A protein surface that mixes greasy side chains with charged ones poses an awkward chemical problem: a binder has to cover the hydrocarbon without stranding the charges away from water. Our example is a largely helical site on a bacterial pyridoxamine 5'-phosphate oxidase N-terminal domain-containing protein, where valine, leucine, methionine, alanine and aromatic residues lie among lysines and an arginine.

The target sequence: MSNELRQQILAYIESHNTMTLGTSQRDVPWTATVFYASDDLRLYFFSAPESRHCQNLAGNPRVAVTIQEDYRDWRKIKGIQLEGKVSLVDSVLGKAKAMAAYARKYPEVMKVFADPAGGAFYQAFLKVKFYRVVPERLFYIDNEKFGFGKRQELILGE

The starting design, a 63-residue minibinder: EFSLFDVKNEEELEVFLFFKFFESYSKFLKKHGGNISSEEEEAFDEEKEKLAKEIIKEFYRRR

A model of the two together, with the target as the first chain:
Amino acid sequence: MSNELRQQILAYIESHNTMTLGTSQRDVPWTATVFYASDDLRLYFFSAPESRHCQNLAGNPRVAVTIQEDYRDWRKIKGIQLEGKVSLVDSVLGKAKAMAAYARKYPEVMKVFADPAGGAFYQAFLKVKFYRVVPERLFYIDNEKFGFGKRQELILGE
Amino acid sequence: EFSLFDVKNEEELEVFLFFKFFESYSKFLKKHGGNISSEEEEAFDEEKEKLAKEIIKEFYRRR
Repeated sequence: MSNELRQQILAYIESHNTMTLGTSQRDVPWTATVFYASDDLRLYFFSAPESRHCQNLAGNPRVAVTIQEDYRDWRKIKGIQLEGKVSLVDSVLGKAKAMAAYARKYPEVMKVFADPAGGAFYQAFLKVKFYRVVPERLFYIDNEKFGFGKRQELILGE
Repeated sequence: EFSLFDVKNEEELEVFLFFKFFESYSKFLKKHGGNISSEEEEAFDEEKEKLAKEIIKEFYRRR
């Protein structure tokens, strides 16, 4: 039942490149658009930790996310809405998984790894942090398939 | 090729492990088409944690 919806969502996530993060601190909302890569429904991004969205996430891991295009025709709107939590990816294995997801989606990223012994890649690697978004509730909008205002919730199970 | 023999310090050890895990996980993703069960991922993580312990042990044995 949810397998078909899950596959639609995975295909949509895989075919898109940016997500908009909704973060907050003391009830003051902020949005930031970042590139992402995915591994199943897990979304990875990297950012400078001093950015406003990362500062917000350090104090409050709750996040809202949208993935969508800019549609001229409202009848064709598709997109992802989700809420969940962001955690810092700070283990070596976790960072390797995040980067592998990026390299699979963006093969040209592999040029960054041309010097594994610690050259320009290692210096850049030290300056950014990787983050992982884990959805708690996730919705898919497809006005052509479901009709206007009839978004579908993917039931996230164990 | 970046080998464990070339690793001089703990920072370089971390980079060595990163590339080992990156290569392994990239192959794992290709094998499963990016659709990994919780059980498969847990088994992968357990295997790599064991490998990391072995590599770290060997690094310090050579100091």

Every structure and binding effect described here is computed, and none has been measured. Each candidate is compared with its parent, the best design up to that point. Edits always refer to the binder, while residues numbered 90 and above belong to the target.

We begin with E14R, F21I and F44L. In the binder's first helix, E14 rests against V92, and F21 against V92 and L93; F44, in the second helix, only grazes L93. The candidate is a poorer predicted binder. It has no reliable placement on the target, so its contacts cannot be read, though an arginine near K95 or the loss of ring surface could be responsible.

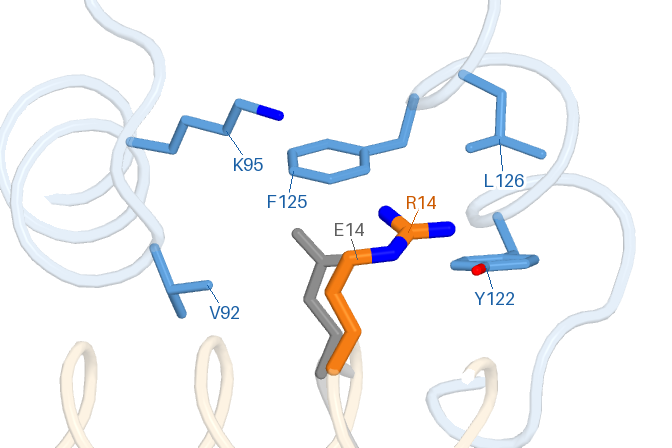
E14R, laid onto the parent's pose near V92, K95 and F125, with the old side chain gray, the new one orange and target residues blue. Each close-up shows one of several predicted models, with close polar atoms joined by dashes; only those that persist from model to model count as bonds in the text.

Returning to the start, consider V15I, F18E and D45F. V15 touches Y122, F18 lies among K95, A96, M99, F113 and F125, and D45 contacts L93 while forming a salt bridge with K97. The calculation disfavors this set and leaves the pose uncertain. Burying a carboxylate among nonpolar groups is costly, as is giving up an ion pair, and either may matter here.

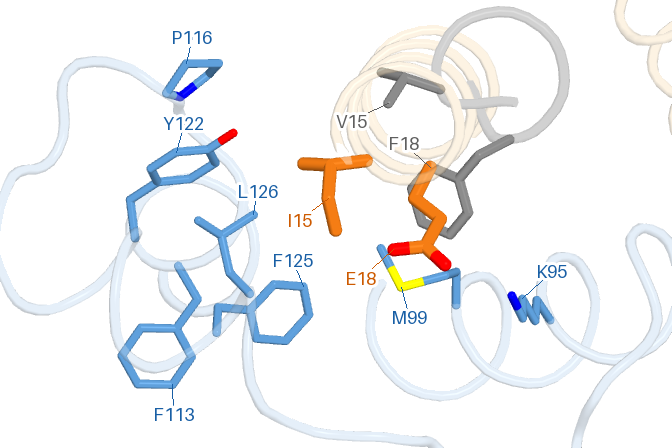
F18E and V15I, with target residues including M99, F113, Y122 and F125.

F18V, made alone, shrinks that same ring between K95, A96, M99, F113 and F125. The modelled interface improves, and this becomes the parent. Valine keeps K95, M99 and F125 and adds V92, giving up A96 and F113. Nearby, V15 gains F125, L17 gains V92 and F19 gains M99, although E14 leaves V92, F21 leaves L93 and Y25 loses a hydrogen bond to the target's D39. A smaller, still nonpolar side chain probably lets the helix settle into a better fit.

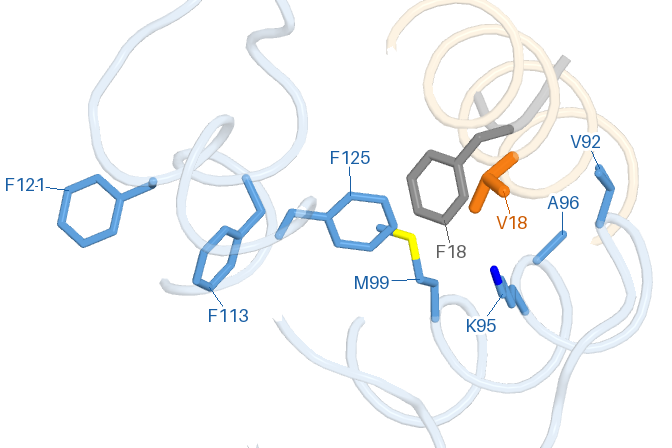
F18V among target residues including V92, K95, M99 and F125.

Next come F2M, E11K and D45T. The loop residue F2 has no stable partner in this parent, E11 lies against L126, and D45 still meets L93 and K97. The result falls far behind in the prediction. M2 reaches P116, but K11 scarcely meets L126, and F19 loses M99. T45 keeps L93 and offers K97 a neutral hydrogen bond, so the lost charge pairing is one plausible cost.

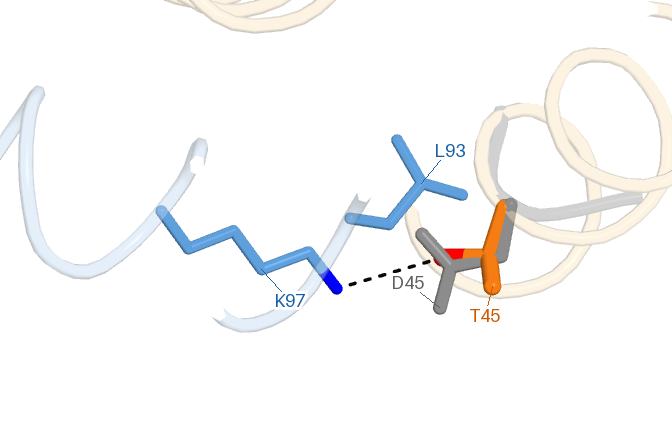
D45T beside the target's L93 and K97.

L17T, F21W and F22L all alter the first helix, where L17 and F21 cover V92 and F22 spans A96, M99, A100 and A103. Together they are predicted to be severely damaging, and no convincing pose emerges. Alanines leave shallow stretches of surface that a ring can cover well, so leucine may be too small at 22. The polar threonine and bulky tryptophan are also suspects.

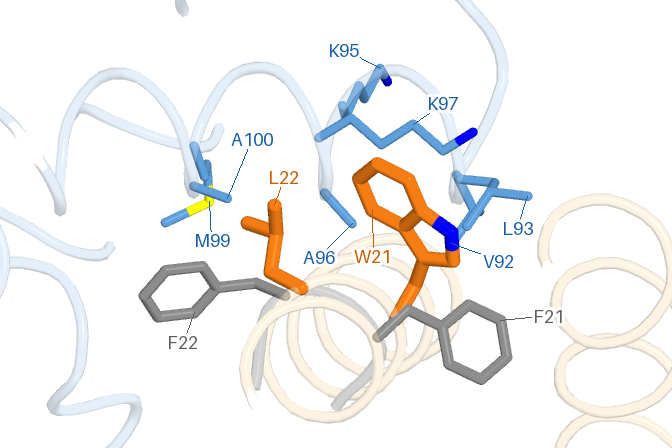
F22L and F21W, laid onto the parent's pose near V92, A96, M99 and A100.

Now take E14H, G34Y and K48A. E14 forms a salt bridge with K95, G34 sits in a loop without lasting target contacts, and K48 brushes L93. This candidate is a better predicted binder and takes over as parent. H14 hydrogen bonds to K95 while packing against both K95 and V92, Y34 lies against R104, and A48 remains marginal. Lysine and arginine offer nonpolar surface as well as charge, which the new rings may exploit, though their shares of the gain cannot be separated.

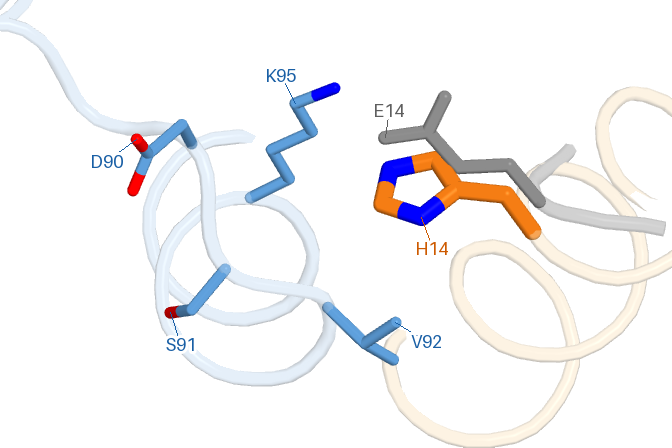
E14H with the target's D90, S91, V92 and K95.

In the second helix, E41K, F44L and A48L replace a salt-bridge partner of K97 and two residues at the fringe of L93. The modelled interface deteriorates sharply, to the point that the binder's position is uncertain. The simplest inference is repulsion between K41 and K97, although the two leucines may contribute.

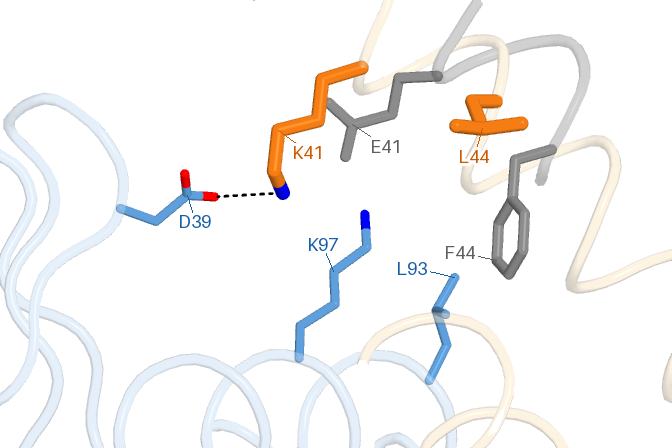
E41K and F44L near the target's D39, L93 and K97.

F21I, Y25T and Y34D remove three aromatic rings: F21 from V92, Y25 from K97 and A100, and Y34 from R104. The calculation strongly disfavors the combination and finds no dependable pose. Aspartate could in principle pair with R104, but these shorter side chains probably leave too much surface uncovered.

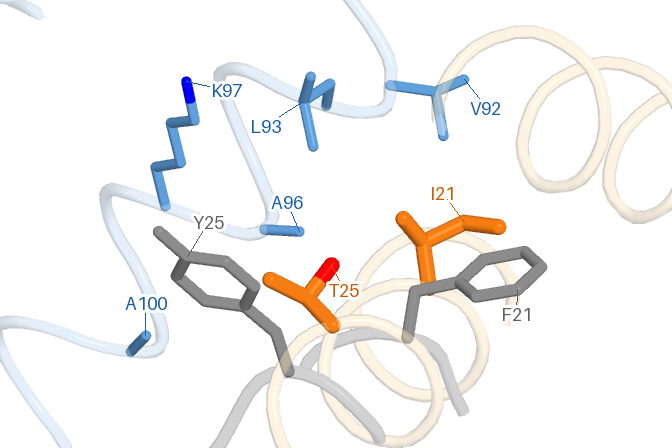
Y25T and F21I near target residues including V92, K97 and A100.

Another candidate combines F2M, V15F and D45S. In the parent, F2 touches P116, V15 packs against Y122 and F125, and D45 holds L93 and K97. It is a much poorer predicted binder, with an unresolved placement. Serine cannot supply the charge that paired with K97, but there are no contacts to tell us which edit is at fault.

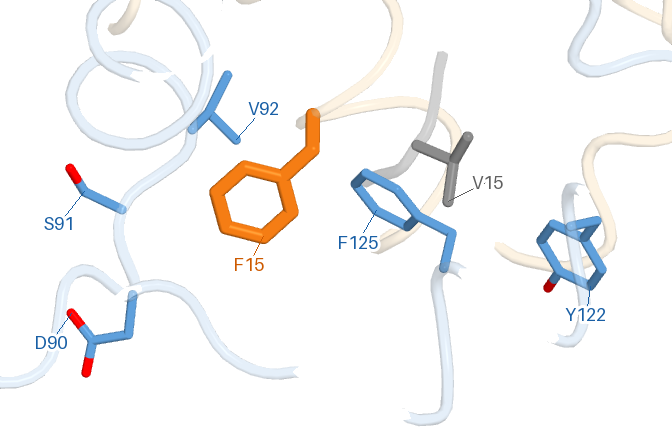
V15F, laid onto the parent's pose near target residues including Y122 and F125.

V15F appears again, now with E1M and E23F. Neither E1 nor E23 has a persistent target contact, while V15 sits against Y122 and F125. This set comes out ahead in the prediction and is carried forward. F15 adds F121 to those aromatic partners, F23 reaches M110, and H14 picks up F125; M1 stays unengaged. A wider nonpolar interface is the likely reason. Notice that phenylalanine can fit at 15, which points suspicion for the previous result toward its companions.

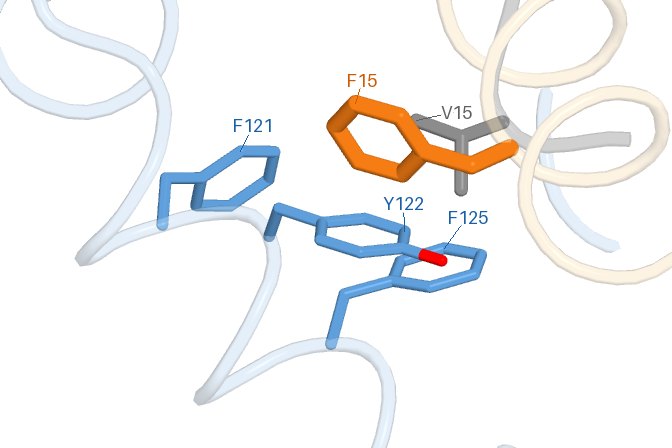
V15F with the target's F121, Y122 and F125.

E12Q, S26D and D45T change two peripheral residues, E12 near Y122 and S26 near A100, along with the aspartate on L93 and K97. The modelled interface deteriorates. Q12 remains peripheral, and D26 only skims A103 and M110. T45 hydrogen bonds to K97 but loses L93, which F21 now touches. Once more the salt bridge is gone, and a charge beside nonpolar residues may add to the cost.

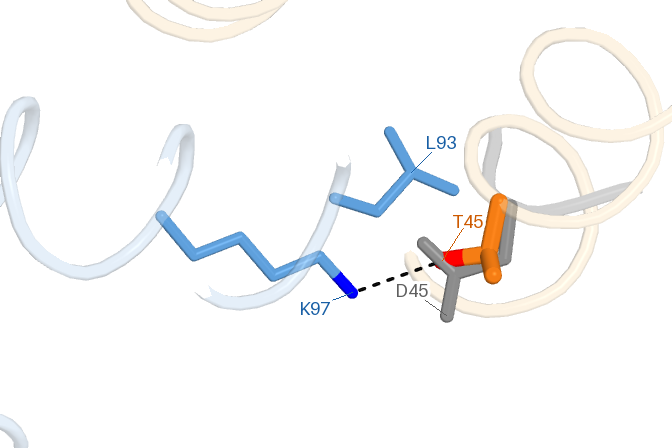
D45T with the target's L93 and K97.

Consider F21I, F22Y and Y34Q. F21 covers V92, F22 spreads over A96, M99, A100, A103, M110 and F113, and Y34 leans on R104. The candidate comes out behind in the prediction. I21 keeps V92 and adds A96, but Y22 loses F113 and Q34 hardly reaches R104. A hydroxyl may sit badly in the greasy surroundings of 22, and glutamine offers less flat surface than a ring.

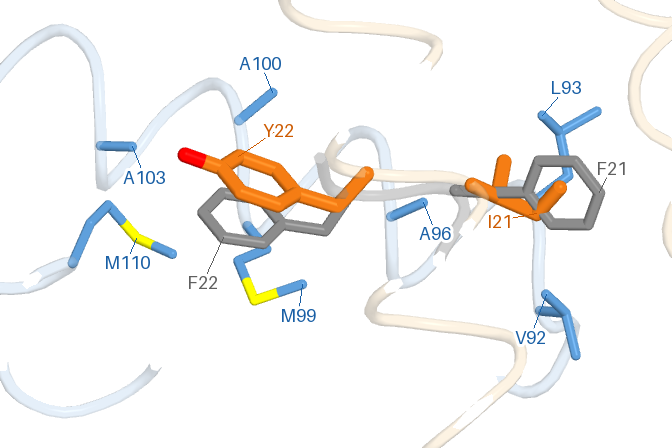
F22Y and F21I among target residues including V92, A96, M99 and M110.

N9Q, H14E and Y34W involve a loop residue with no regular partner, the histidine that packs on V92, K95 and F125 and hydrogen bonds to K95, and the tyrosine on R104. The set is predicted to be very damaging. Q9 stays free and W34 retains R104. E14 recovers its salt bridge with K95 but none of histidine's packing, and L17 loses V92. F19 gains A114, and F21 and F44 gain L93, apparently without compensating. Position 14 seems to benefit more from a polar ring than from an ion pair.

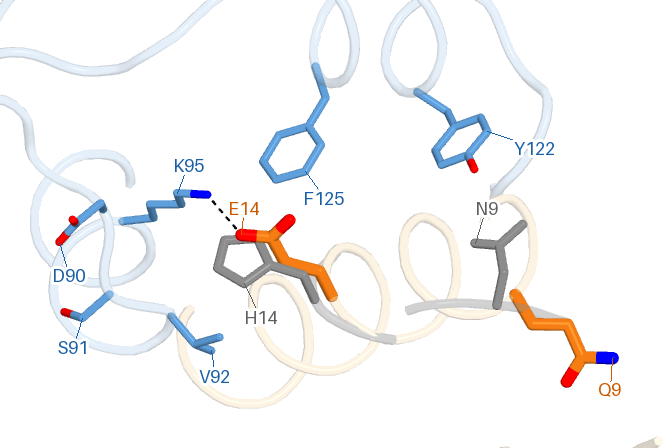
H14E and N9Q, with target residues including V92, K95 and F125.

With E12Q, V18A and Y25D, the residues replaced are E12 at the edge of Y122, V18 against V92, K95 and F125, and Y25 against K97 and A100. This is a far poorer predicted binder, and its pose cannot be trusted. Trimming position 18 helped earlier, but alanine may leave a cavity; removing the ring at 25 could equally be to blame.

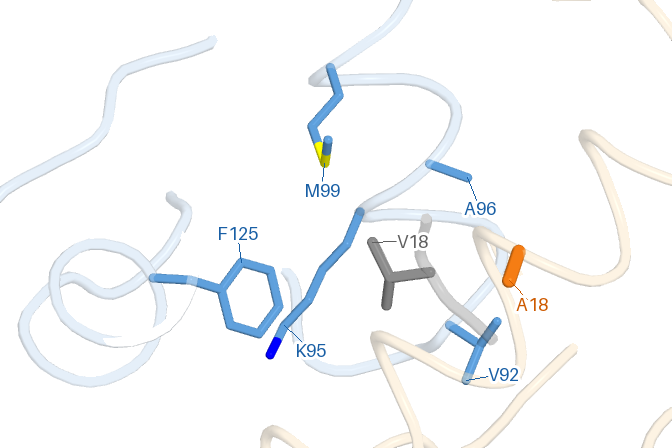
V18A, laid onto the parent's pose near V92, K95, M99 and F125.

F2M is then made by itself, at a loop position with no consistent contact in this parent. It is predicted to be tolerated, with essentially no change, and the parent stays. Methionine finds no steady partner either, which fits a position of little importance to the interface.

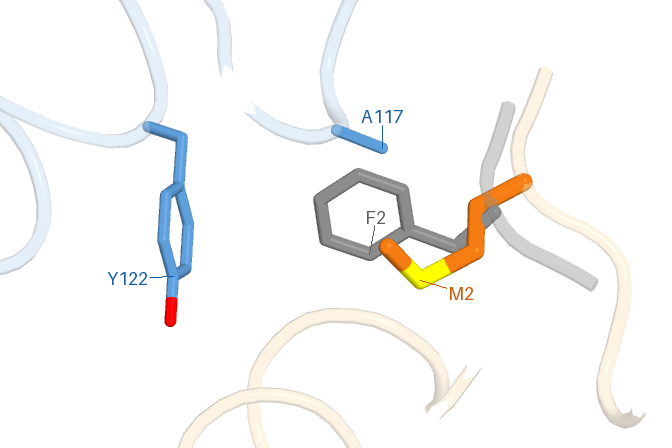
F2M with the target's A117 and Y122.

Now F2M is joined by F19M and S26Y. F2 is unengaged, F19 packs against M99, F113 and F121, and S26 just grazes A100. The calculation favors this candidate, and its edits are kept. M19 preserves the partners of the phenylalanine, while Y26 extends onto A103 and M110. Since F2M alone was neutral, the gain probably comes from the added coverage at 26, the flexible fit of methionine at 19, or both.

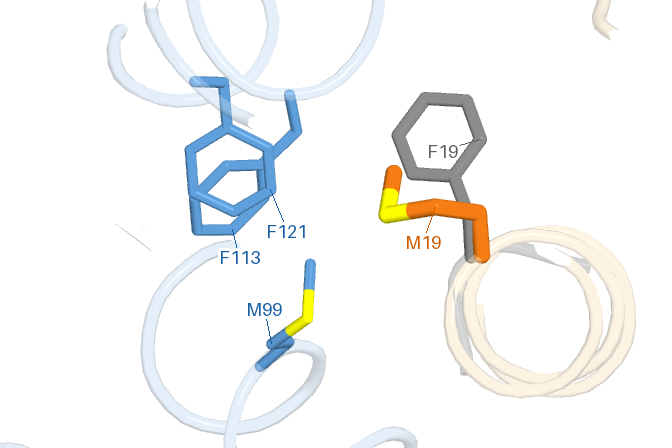
F19M among the target's M99, F113 and F121.

That candidate is the best overall, a far better predicted binder than the start, with a confidently modelled interface. It carries E1M, F2M, E14H, V15F, F18V, F19M, E23F, S26Y, G34Y and K48A.

Its sequence: MMSLFDVKNEEELHFFLVMKFFFSYYKFLKKHGYNISSEEEEAFDEEAEKLAKEIIKEFYRRR

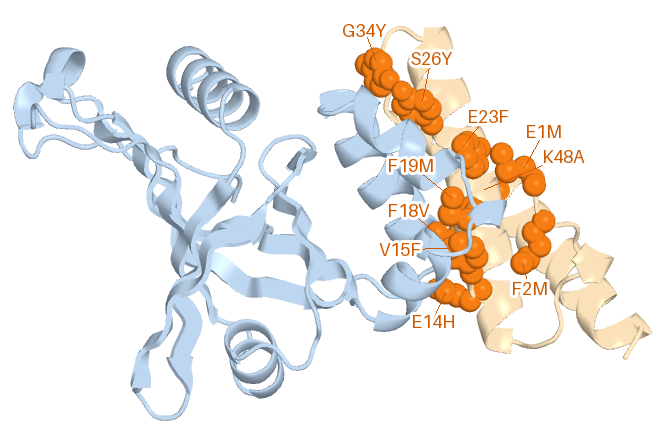
The whole final complex, with the target pale blue, the binder pale orange and side chains that differ from the start as orange spheres.

For this target, the predictions favor a helix with a broad nonpolar face, sized position by position. The cleanest evidence is for a compact valine at 18, against V92, K95 and F125. Around it they favor phenylalanine at 15 for F121, Y122 and F125, a nonpolar residue such as methionine at 19, and phenylalanine at 22 over the alanines and M99. L17 and F21 cover V92, while rings at 23 and 26 extend the face to M110.

The target's basic residues seem to call for two treatments. Rings are favored against them, with histidine at 14 on K95 and tyrosines at 25 on K97 and at 34 on R104, while the acids E41 and D45 pair with K97. Most of these preferences rest on combined edits and so remain inferences. With that caution, the predictions argue against removing those acids, shortening the rings at 21, 22, 25 and 34, putting a charge at 18 or 26, or shrinking 18 as far as alanine.